# Exploring a minibinder's interface with a PCRF domain

The target is a PCRF domain-containing protein from a Syntrophomonadaceae bacterium.

Target sequence: MPTLMGLDKVHEINRLFADINHQKLLVEKLPQLEDQYQAAVNALYEIDLYDSHGGEELSAKAIELGKQLEEALKAQDKIKQLEEDLMNRYGILPAEDQAA

Starting binder: MLSKLSRSDEKELAAINAKYAAKLARVRRSAGRISIREVYRRTDAVMEEYLAERKRAKRRIKRRQQ

Backbone model:
């Protein structure tokens, strides 16, 4: 039977899995974010001809999309680090390695 | 916040747009030679400069309308 001393480890393991799942959701958005970001940037190529106010809205949208995109790109690295933490600290294999 | 823009005010804002469209085009031309994360980093920097310059120009225009 696990003791109360094991509860801290169970909570840490659960936090690591929750963090991994959160990061995976961010990674799932990458293709959409890349498409939306490039569309916003491409539209900015045309602002010098047509709409002095539209460029600000497109730029603000592109900056927000860029922040989300950077977070998603970093999430790939974070998943690898979190999976290494699970293995190194607790001997727990990543879910993909457990599938067969 | 800005009332009706004069023709010269519209030209000032359009010049800012043209300047930053050119800067974005330069980043786009680099895309095959640098990493995708570096393309995004440079694009964000250009757009942040653009918004800052637009904000300063709009402040000047607003002062002229007062």
């Amino acid at each position: 039977m696990p003791t109360l001393m094991g509860l801290d480890k169970v909570h840490e393991i659960n936090r690591l899995f929750a963090d991994i799942n959160h990061q995976k959701l961010l990674v799932e958005k990458l293709p959409q974010l890349e498409d939306q970001y490039q569309a916003a940037v491409n539209a900015l190529y045309e602002i010098d001809l047509y709409d002095s106010h539209g460029g600000e809205e497109l730029s603000a949208k592109a900056i927000e999309l860029g922040k989300q995109l950077e977070e998603a790109l970093k999430a790939q690295d974070k998943i690898k680090q979190l999976e290494e933490d699970l293995m190194n600290r607790y001997g727990i294999l990543p879910a993909e390695d457990q599938a067969a | 916040m800005l009332s009706k823009l004069s023709r010269s005010d519209e030209k000032e804002l359009a010049a800012i747009n043209a300047k930053y469209a050119a800067k974005l085009a330069r980043v786009r031309r680099s895309a095959g030679r640098i990493s995708i994360r570096e393309v995004y980093r440079r694009t964000d920097a250009v757009m942040e400069e653009y918004l800052a310059e637009r904000k300063r120009a709009k402040r000047r225009i607003k002062r002229r309308q007062q």

Every structure and binding effect described here is computed rather than measured.

## Charged contacts on the target's helices

What does K58N do to the starting binder, whose Lys58 forms a salt bridge with target Glu56?

Prediction: Binding is diminished, and the starting design remains the incumbent. Losing the charge pair may contribute, but no reliable pose emerges to show the cause.

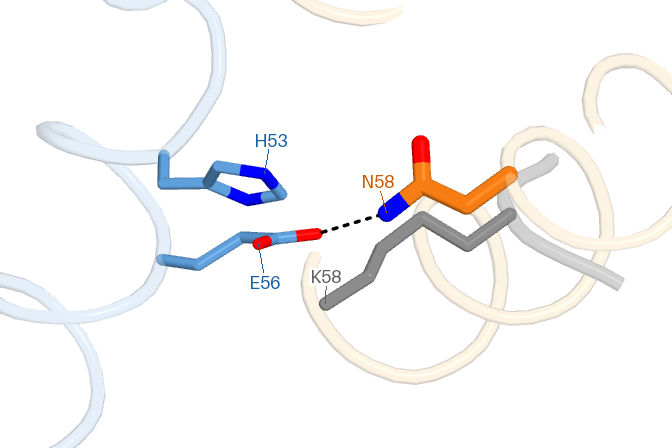
K58N near target His53 and Glu56, with the old side chain gray, the new one orange and target residues blue. These views use one predicted model apiece and draw its polar contacts as dashes; the discussion ignores those that don't recur across predictions.

What about R28E/R37E/R54K? Binder Arg28 rests on target Tyr45, Arg37 pairs with target Glu70 and Asp77, and Arg54 bonds to target Ser52 and Glu56.

Prediction: The modelled interface deteriorates, leaving the placement uncertain and the incumbent unchanged. Charge repulsion at binder position 37 is one suspect among three replacements.

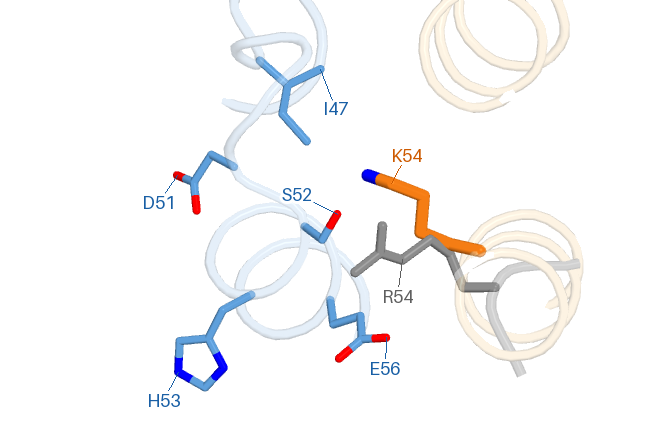
R54K beside target Ile47, Asp51, Ser52, His53 and Glu56.

## Around the target's loop

Does Y20R matter, given that binder Tyr20 has no consistent target contact?

Prediction: It boosts binding and becomes the incumbent. Binder Arg20 lies against target Leu44 and hydrogen-bonds to its backbone, while binder Ala14 and Asn17 gain contacts with target Tyr50 and Leu49. The long, flexible arginine may help seat the first helix against this loop.

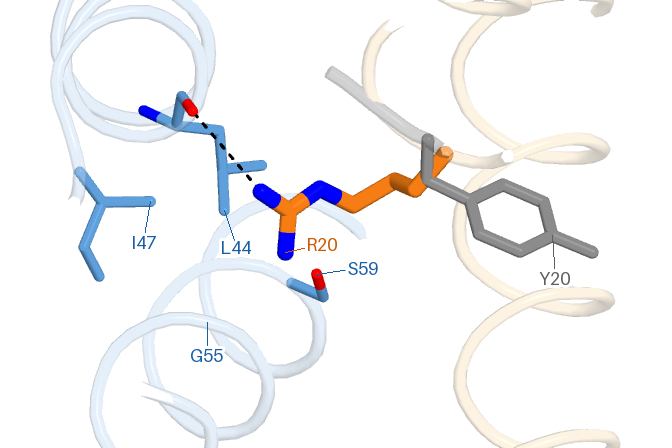
Y20R with target Leu44, Ile47, Gly55 and Ser59.

How does N17D fare? Binder Asn17 hydrogen-bonds to the target's Leu49 backbone and Ser52.

Prediction: Binding is essentially unchanged, so the incumbent stays. Binder Asp17 only grazes target His53 and Gly54, but binder Arg20 finds a salt bridge with target Asp48, perhaps offsetting the lost bonds.

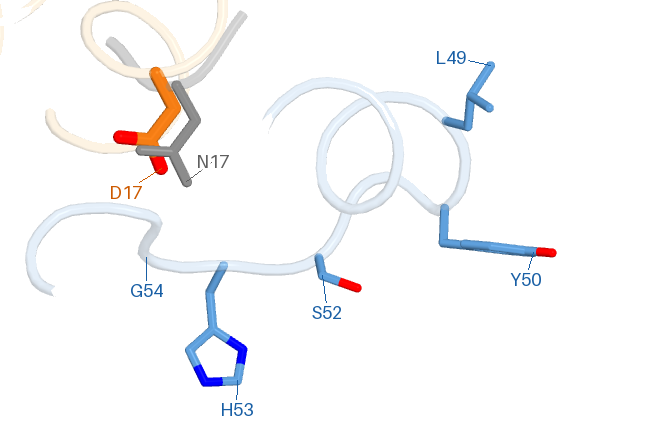
N17D near target Leu49, Tyr50, Ser52, His53 and Gly54.

## Along the binder's second helix

What follows from D44T/L51I/K58H? Binder Asp44 hydrogen-bonds to target Tyr37, Leu51 meets target Glu56, Ser59 and Ala60, and Lys58 pairs with target Glu56.

Prediction: The modelled interface improves, and all three replacements enter the incumbent. Binder Thr44 adds a backbone hydrogen bond to target Tyr37, while binder Ile51 keeps the contacts with target Glu56 and Ser59. Binder His58 gives up the salt bridge, which seems dispensable here. No single replacement can claim the gain.

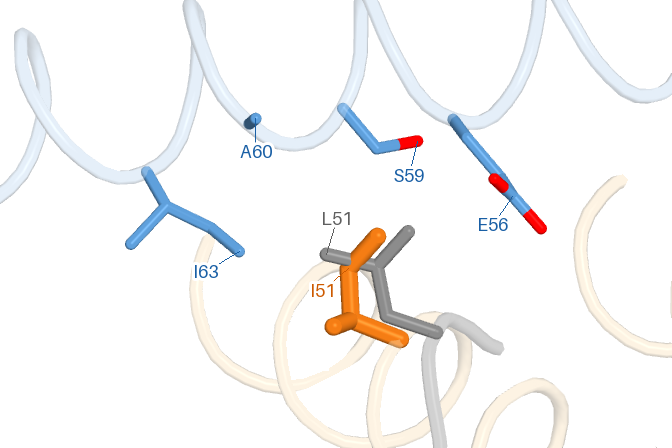
L51I against target Glu56, Ser59, Ala60 and Ile63.

What happens with Y40R? Binder Tyr40 hydrogen-bonds to target Glu34 and Tyr37 and nestles against target Leu69 and Leu73.

Prediction: The replacement impairs binding and is dropped. Binder Arg40 still touches target Tyr37 and Leu69 but loses target Glu34 and Leu73. This spot probably suits a flat ring with a polar tip.

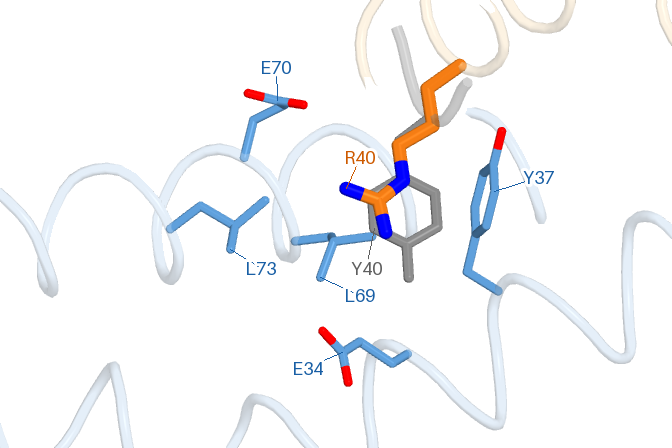
Y40R among target Glu34, Tyr37, Leu69, Glu70 and Leu73.

What does R37E do alone? Binder Arg37 lies on target Leu73 and forms salt bridges with target Glu70 and Asp77.

Prediction: It strongly destabilizes the complex, and the incumbent stands. No dependable pose is found, plausibly because an attraction to two acidic residues has become a repulsion.

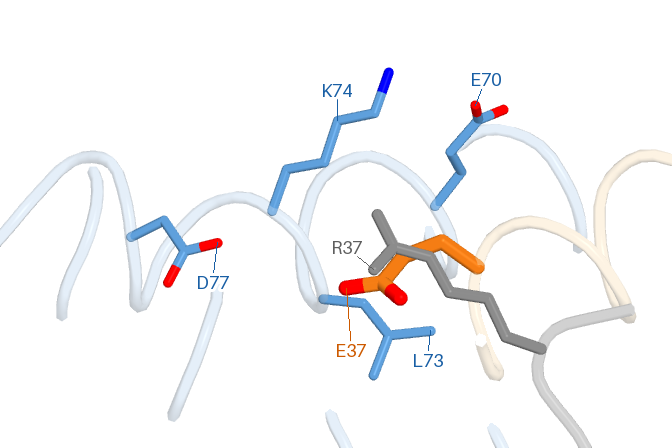
R37E facing target Glu70, Leu73, Lys74 and Asp77.

How about Y40F, which removes the hydroxyl from the binder ring lying among target Glu34, Tyr37, Leu69 and Leu73?

Prediction: Binding is sharply diminished, with no trustworthy pose, and tyrosine stays. A ring alone seems insufficient: both this variant and Y40R lack the hydroxyl that likely bonds to target Glu34.

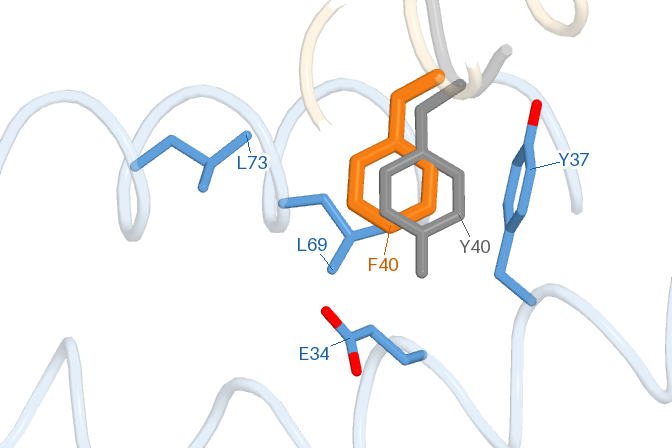
Y40F among target Glu34, Tyr37, Leu69 and Leu73.

## The loop and the neighboring helices

What comes of A14E, where binder Ala14 sits against target Tyr50?

Prediction: The modelled interface deteriorates badly, and the variant is discarded. Its placement is unresolved, but a larger, charged side chain may fit poorly against the target's aromatic ring.

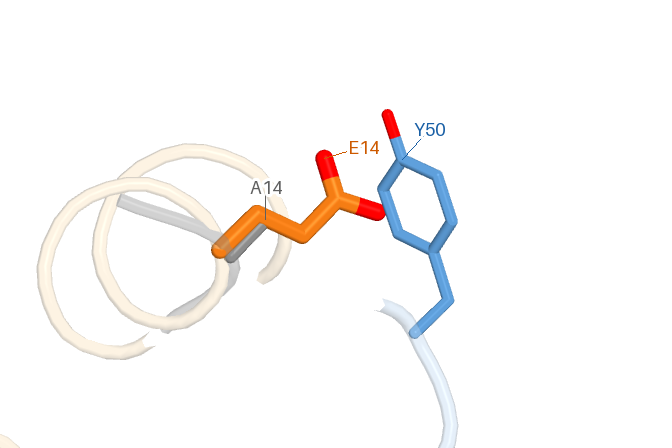
A14E beside target Tyr50, with the variant overlaid on the incumbent's pose.

What is the effect of N17L/A18Y/R37M? Binder Asn17 and Ala18 both touch target Leu49, and binder Arg37 pairs with target Glu70 and Asp77.

Prediction: Binding is severely impaired, so the incumbent holds. No convincing pose emerges. Leucine and methionine cannot supply the old side chains' polar bonds, and tyrosine may crowd the loop, but these effects cannot be separated.

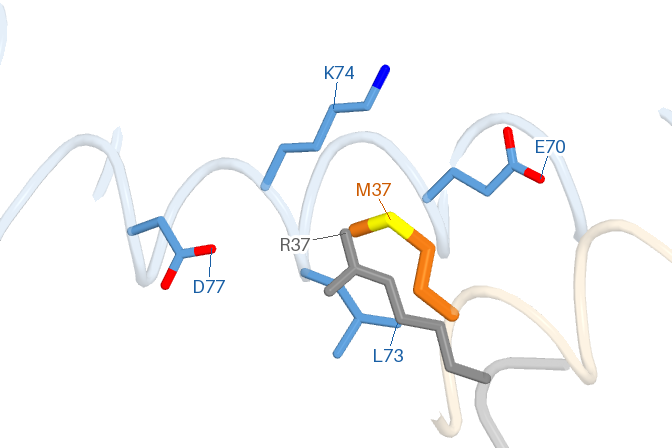
R37M near target Glu70, Leu73, Lys74 and Asp77.

And N17A/E48R/Y50W? Binder Asn17 bonds to target Leu49 and Ser52, Glu48 leans on target Ile63, and Tyr50 covers target Gly55, Glu56 and Ser59.

Prediction: The complex is greatly destabilized, and none of these is kept. With the binder's position uncertain, lost hydrogen bonding, reversed charge and added bulk all remain possible causes.

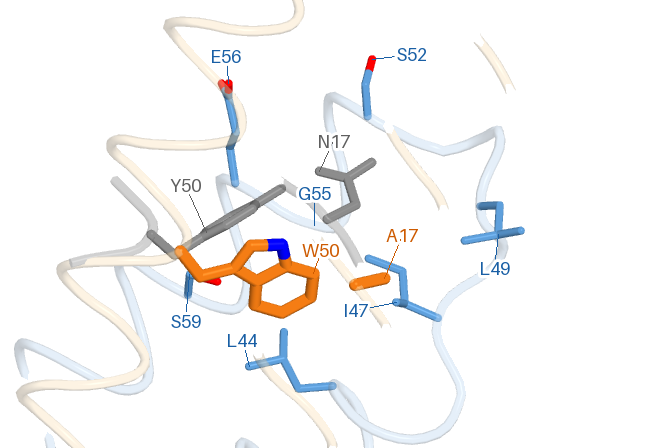
Y50W and N17A with target Leu44, Ile47, Leu49, Ser52, Gly55, Glu56 and Ser59.

What does M47L change, where binder Met47 fits against target Leu44, Ser59 and Ile63?

Prediction: It boosts binding substantially and becomes the incumbent. Binder Leu47 touches the same three residues, so the contacts do not explain the gain. A branched, less flexible side chain may fit this largely nonpolar patch more snugly.

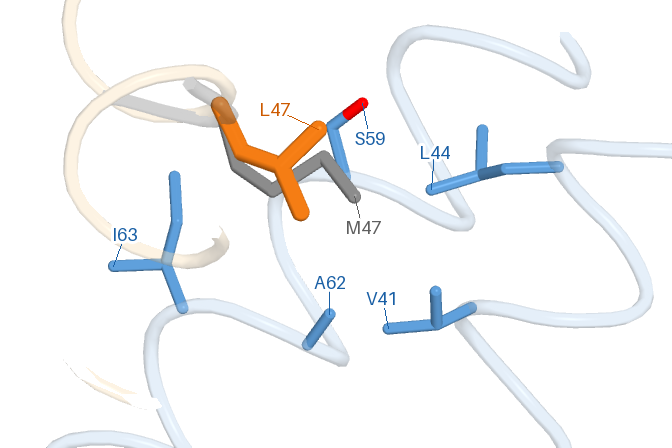
M47L among target Val41, Leu44, Ser59, Ala62 and Ile63.

How does N17H play out at binder Asn17, with its hydrogen bonds to target Leu49 and Ser52?

Prediction: Binding is greatly diminished, and asparagine stays. Binder His17 touches both residues but bonds to neither. Since the similarly sized aspartate was tolerated in an earlier design, the ring's bulk may matter alongside the lost bonds.

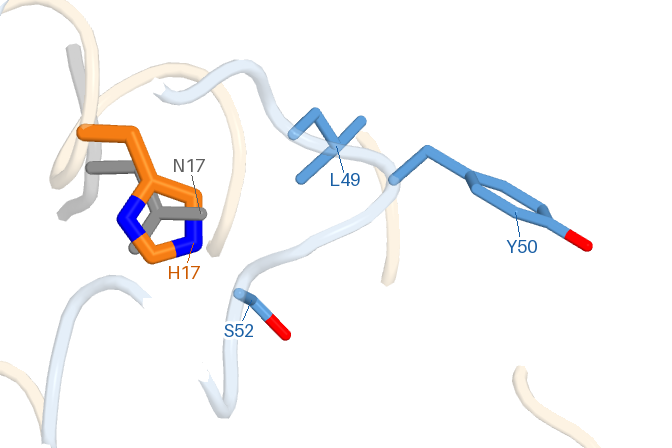
N17H beside target Leu49, Tyr50 and Ser52.

## The center and its flanks

What results from R20E/T43L/L47A? Binder Arg20 now only brushes the target around Leu44, Thr43 meets target Tyr37 and Val41, and Leu47 sits against target Leu44, Ser59 and Ile63.

Prediction: The modelled interface deteriorates steeply, and the incumbent is retained. There is no reliable pose. Alanine could leave a central cavity, though the other two replacements may also contribute.

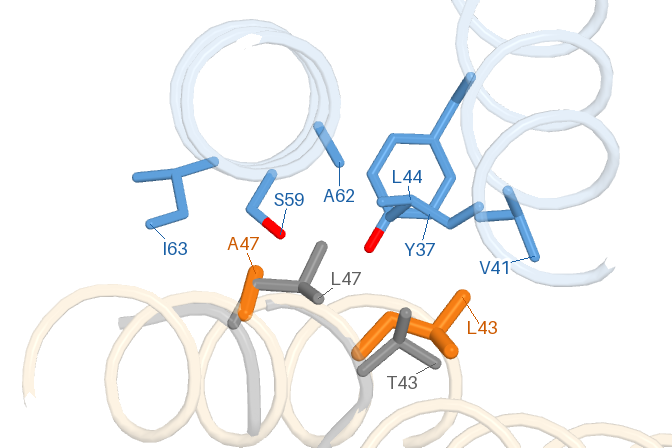
L47A and T43L with target Tyr37, Val41, Leu44, Ser59, Ala62 and Ile63.

Where does T43V/E48A/I51K lead? Binder Thr43 contacts target Tyr37 and Val41, Glu48 contacts target Ile63, and Ile51 contacts target Glu56 and Ser59.

Prediction: It markedly impairs binding and is set aside. The binder shifts: its Val43 makes only glancing contact, its Ala48 and Lys51 make none consistently, and its Tyr40 loses target Glu34. Weaker packing along the helix may let it slide.

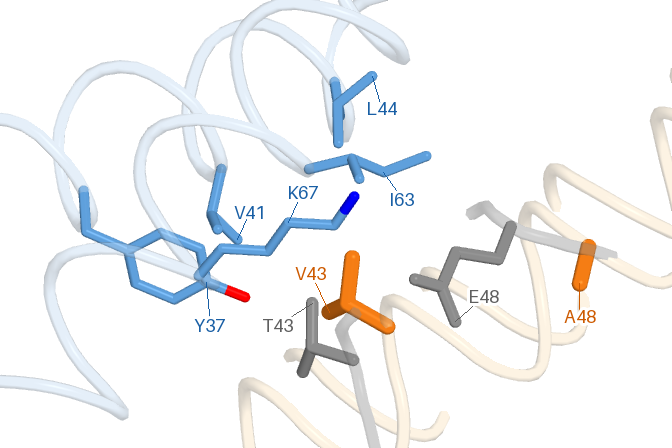
T43V and E48A near target Tyr37, Val41, Leu44, Ile63 and Lys67.

What about N17S/T44D/I51L, which restores two starting residues? Binder Asn17 bonds to target Leu49 and Ser52, Thr44 bonds to target Tyr37, and Ile51 meets target Glu56 and Ser59.

Prediction: The variant destabilizes the complex, and the incumbent continues. Binder Leu51 preserves the packing, but Ser17 loses the bond to target Ser52, Asp44 scarcely reaches target Tyr37, and Tyr40 loses target Glu34. The thinner hydrogen-bond network may be responsible.

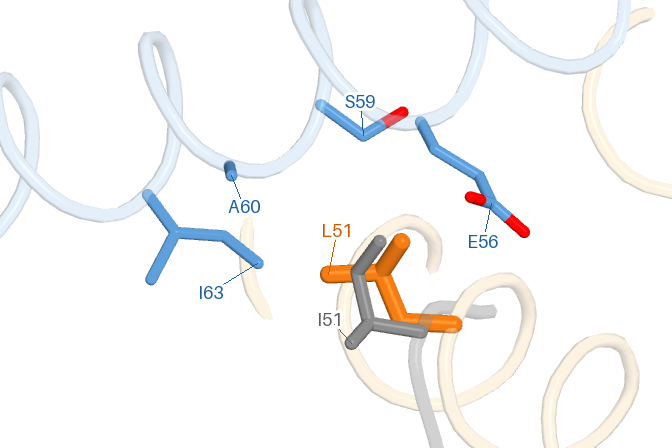
I51L against target Glu56, Ser59, Ala60 and Ile63.

What does A14L/R20H/Y50M do? Binder Ala14 touches target Tyr50, Arg20 skims the target near Leu44, and the binder's own Tyr50 rests on target Glu56 and Ser59.

Prediction: Binding is heavily diminished, and the variant is not adopted. Binder Leu14 keeps its partner, but His20 has no steady contact and Met50 only grazes target Ser59. The pose moves and hydrogen bonds to target Ser52 disappear, perhaps partly because the binder's ring at position 50 served as a brace.

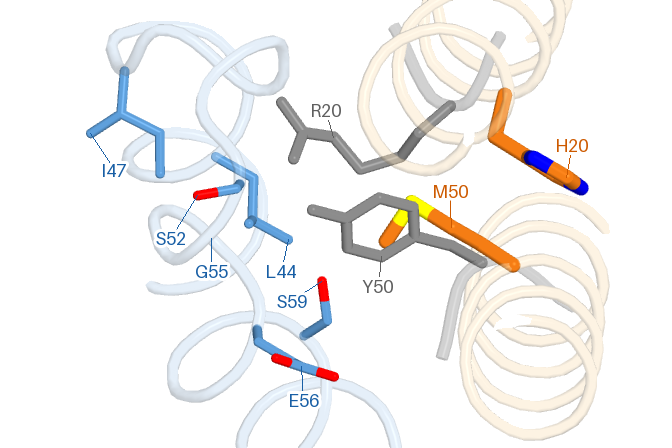
Y50M and R20H with target Leu44, Ile47, Ser52, Gly55, Glu56 and Ser59.

## What this target wants

The best design carries Y20R/D44T/M47L/L51I/K58H. It is predicted to bind far better than the starting design, with a confidently modelled interface.

Final binder: MLSKLSRSDEKELAAINAKRAAKLARVRRSAGRISIREVYRRTTAVLEEYIAERKRAHRRIKRRQQ

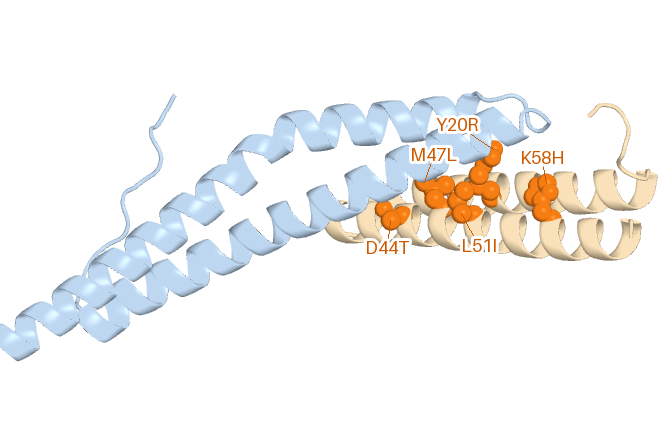
The final complex, with the target pale blue, the binder pale orange and side chains that differ from the start as orange spheres.

On the binder's second helix, the predictions favor leucine at 47 against target Leu44, Ser59 and Ile63, tyrosine at 40 reaching target Glu34, and arginine at 37 facing target Asp77. Binder Thr43, Thr44, Glu48, Tyr50, Ile51 and Arg54 complete this face, though they were only varied in combinations.

On the first helix, the predictions favor a small residue at 14 against target Tyr50, a compact polar one such as asparagine at 17, and arginine over tyrosine at 20. They argue against glutamate at binder positions 14 or 37, histidine at 17, and trading Tyr40 for either phenylalanine or arginine.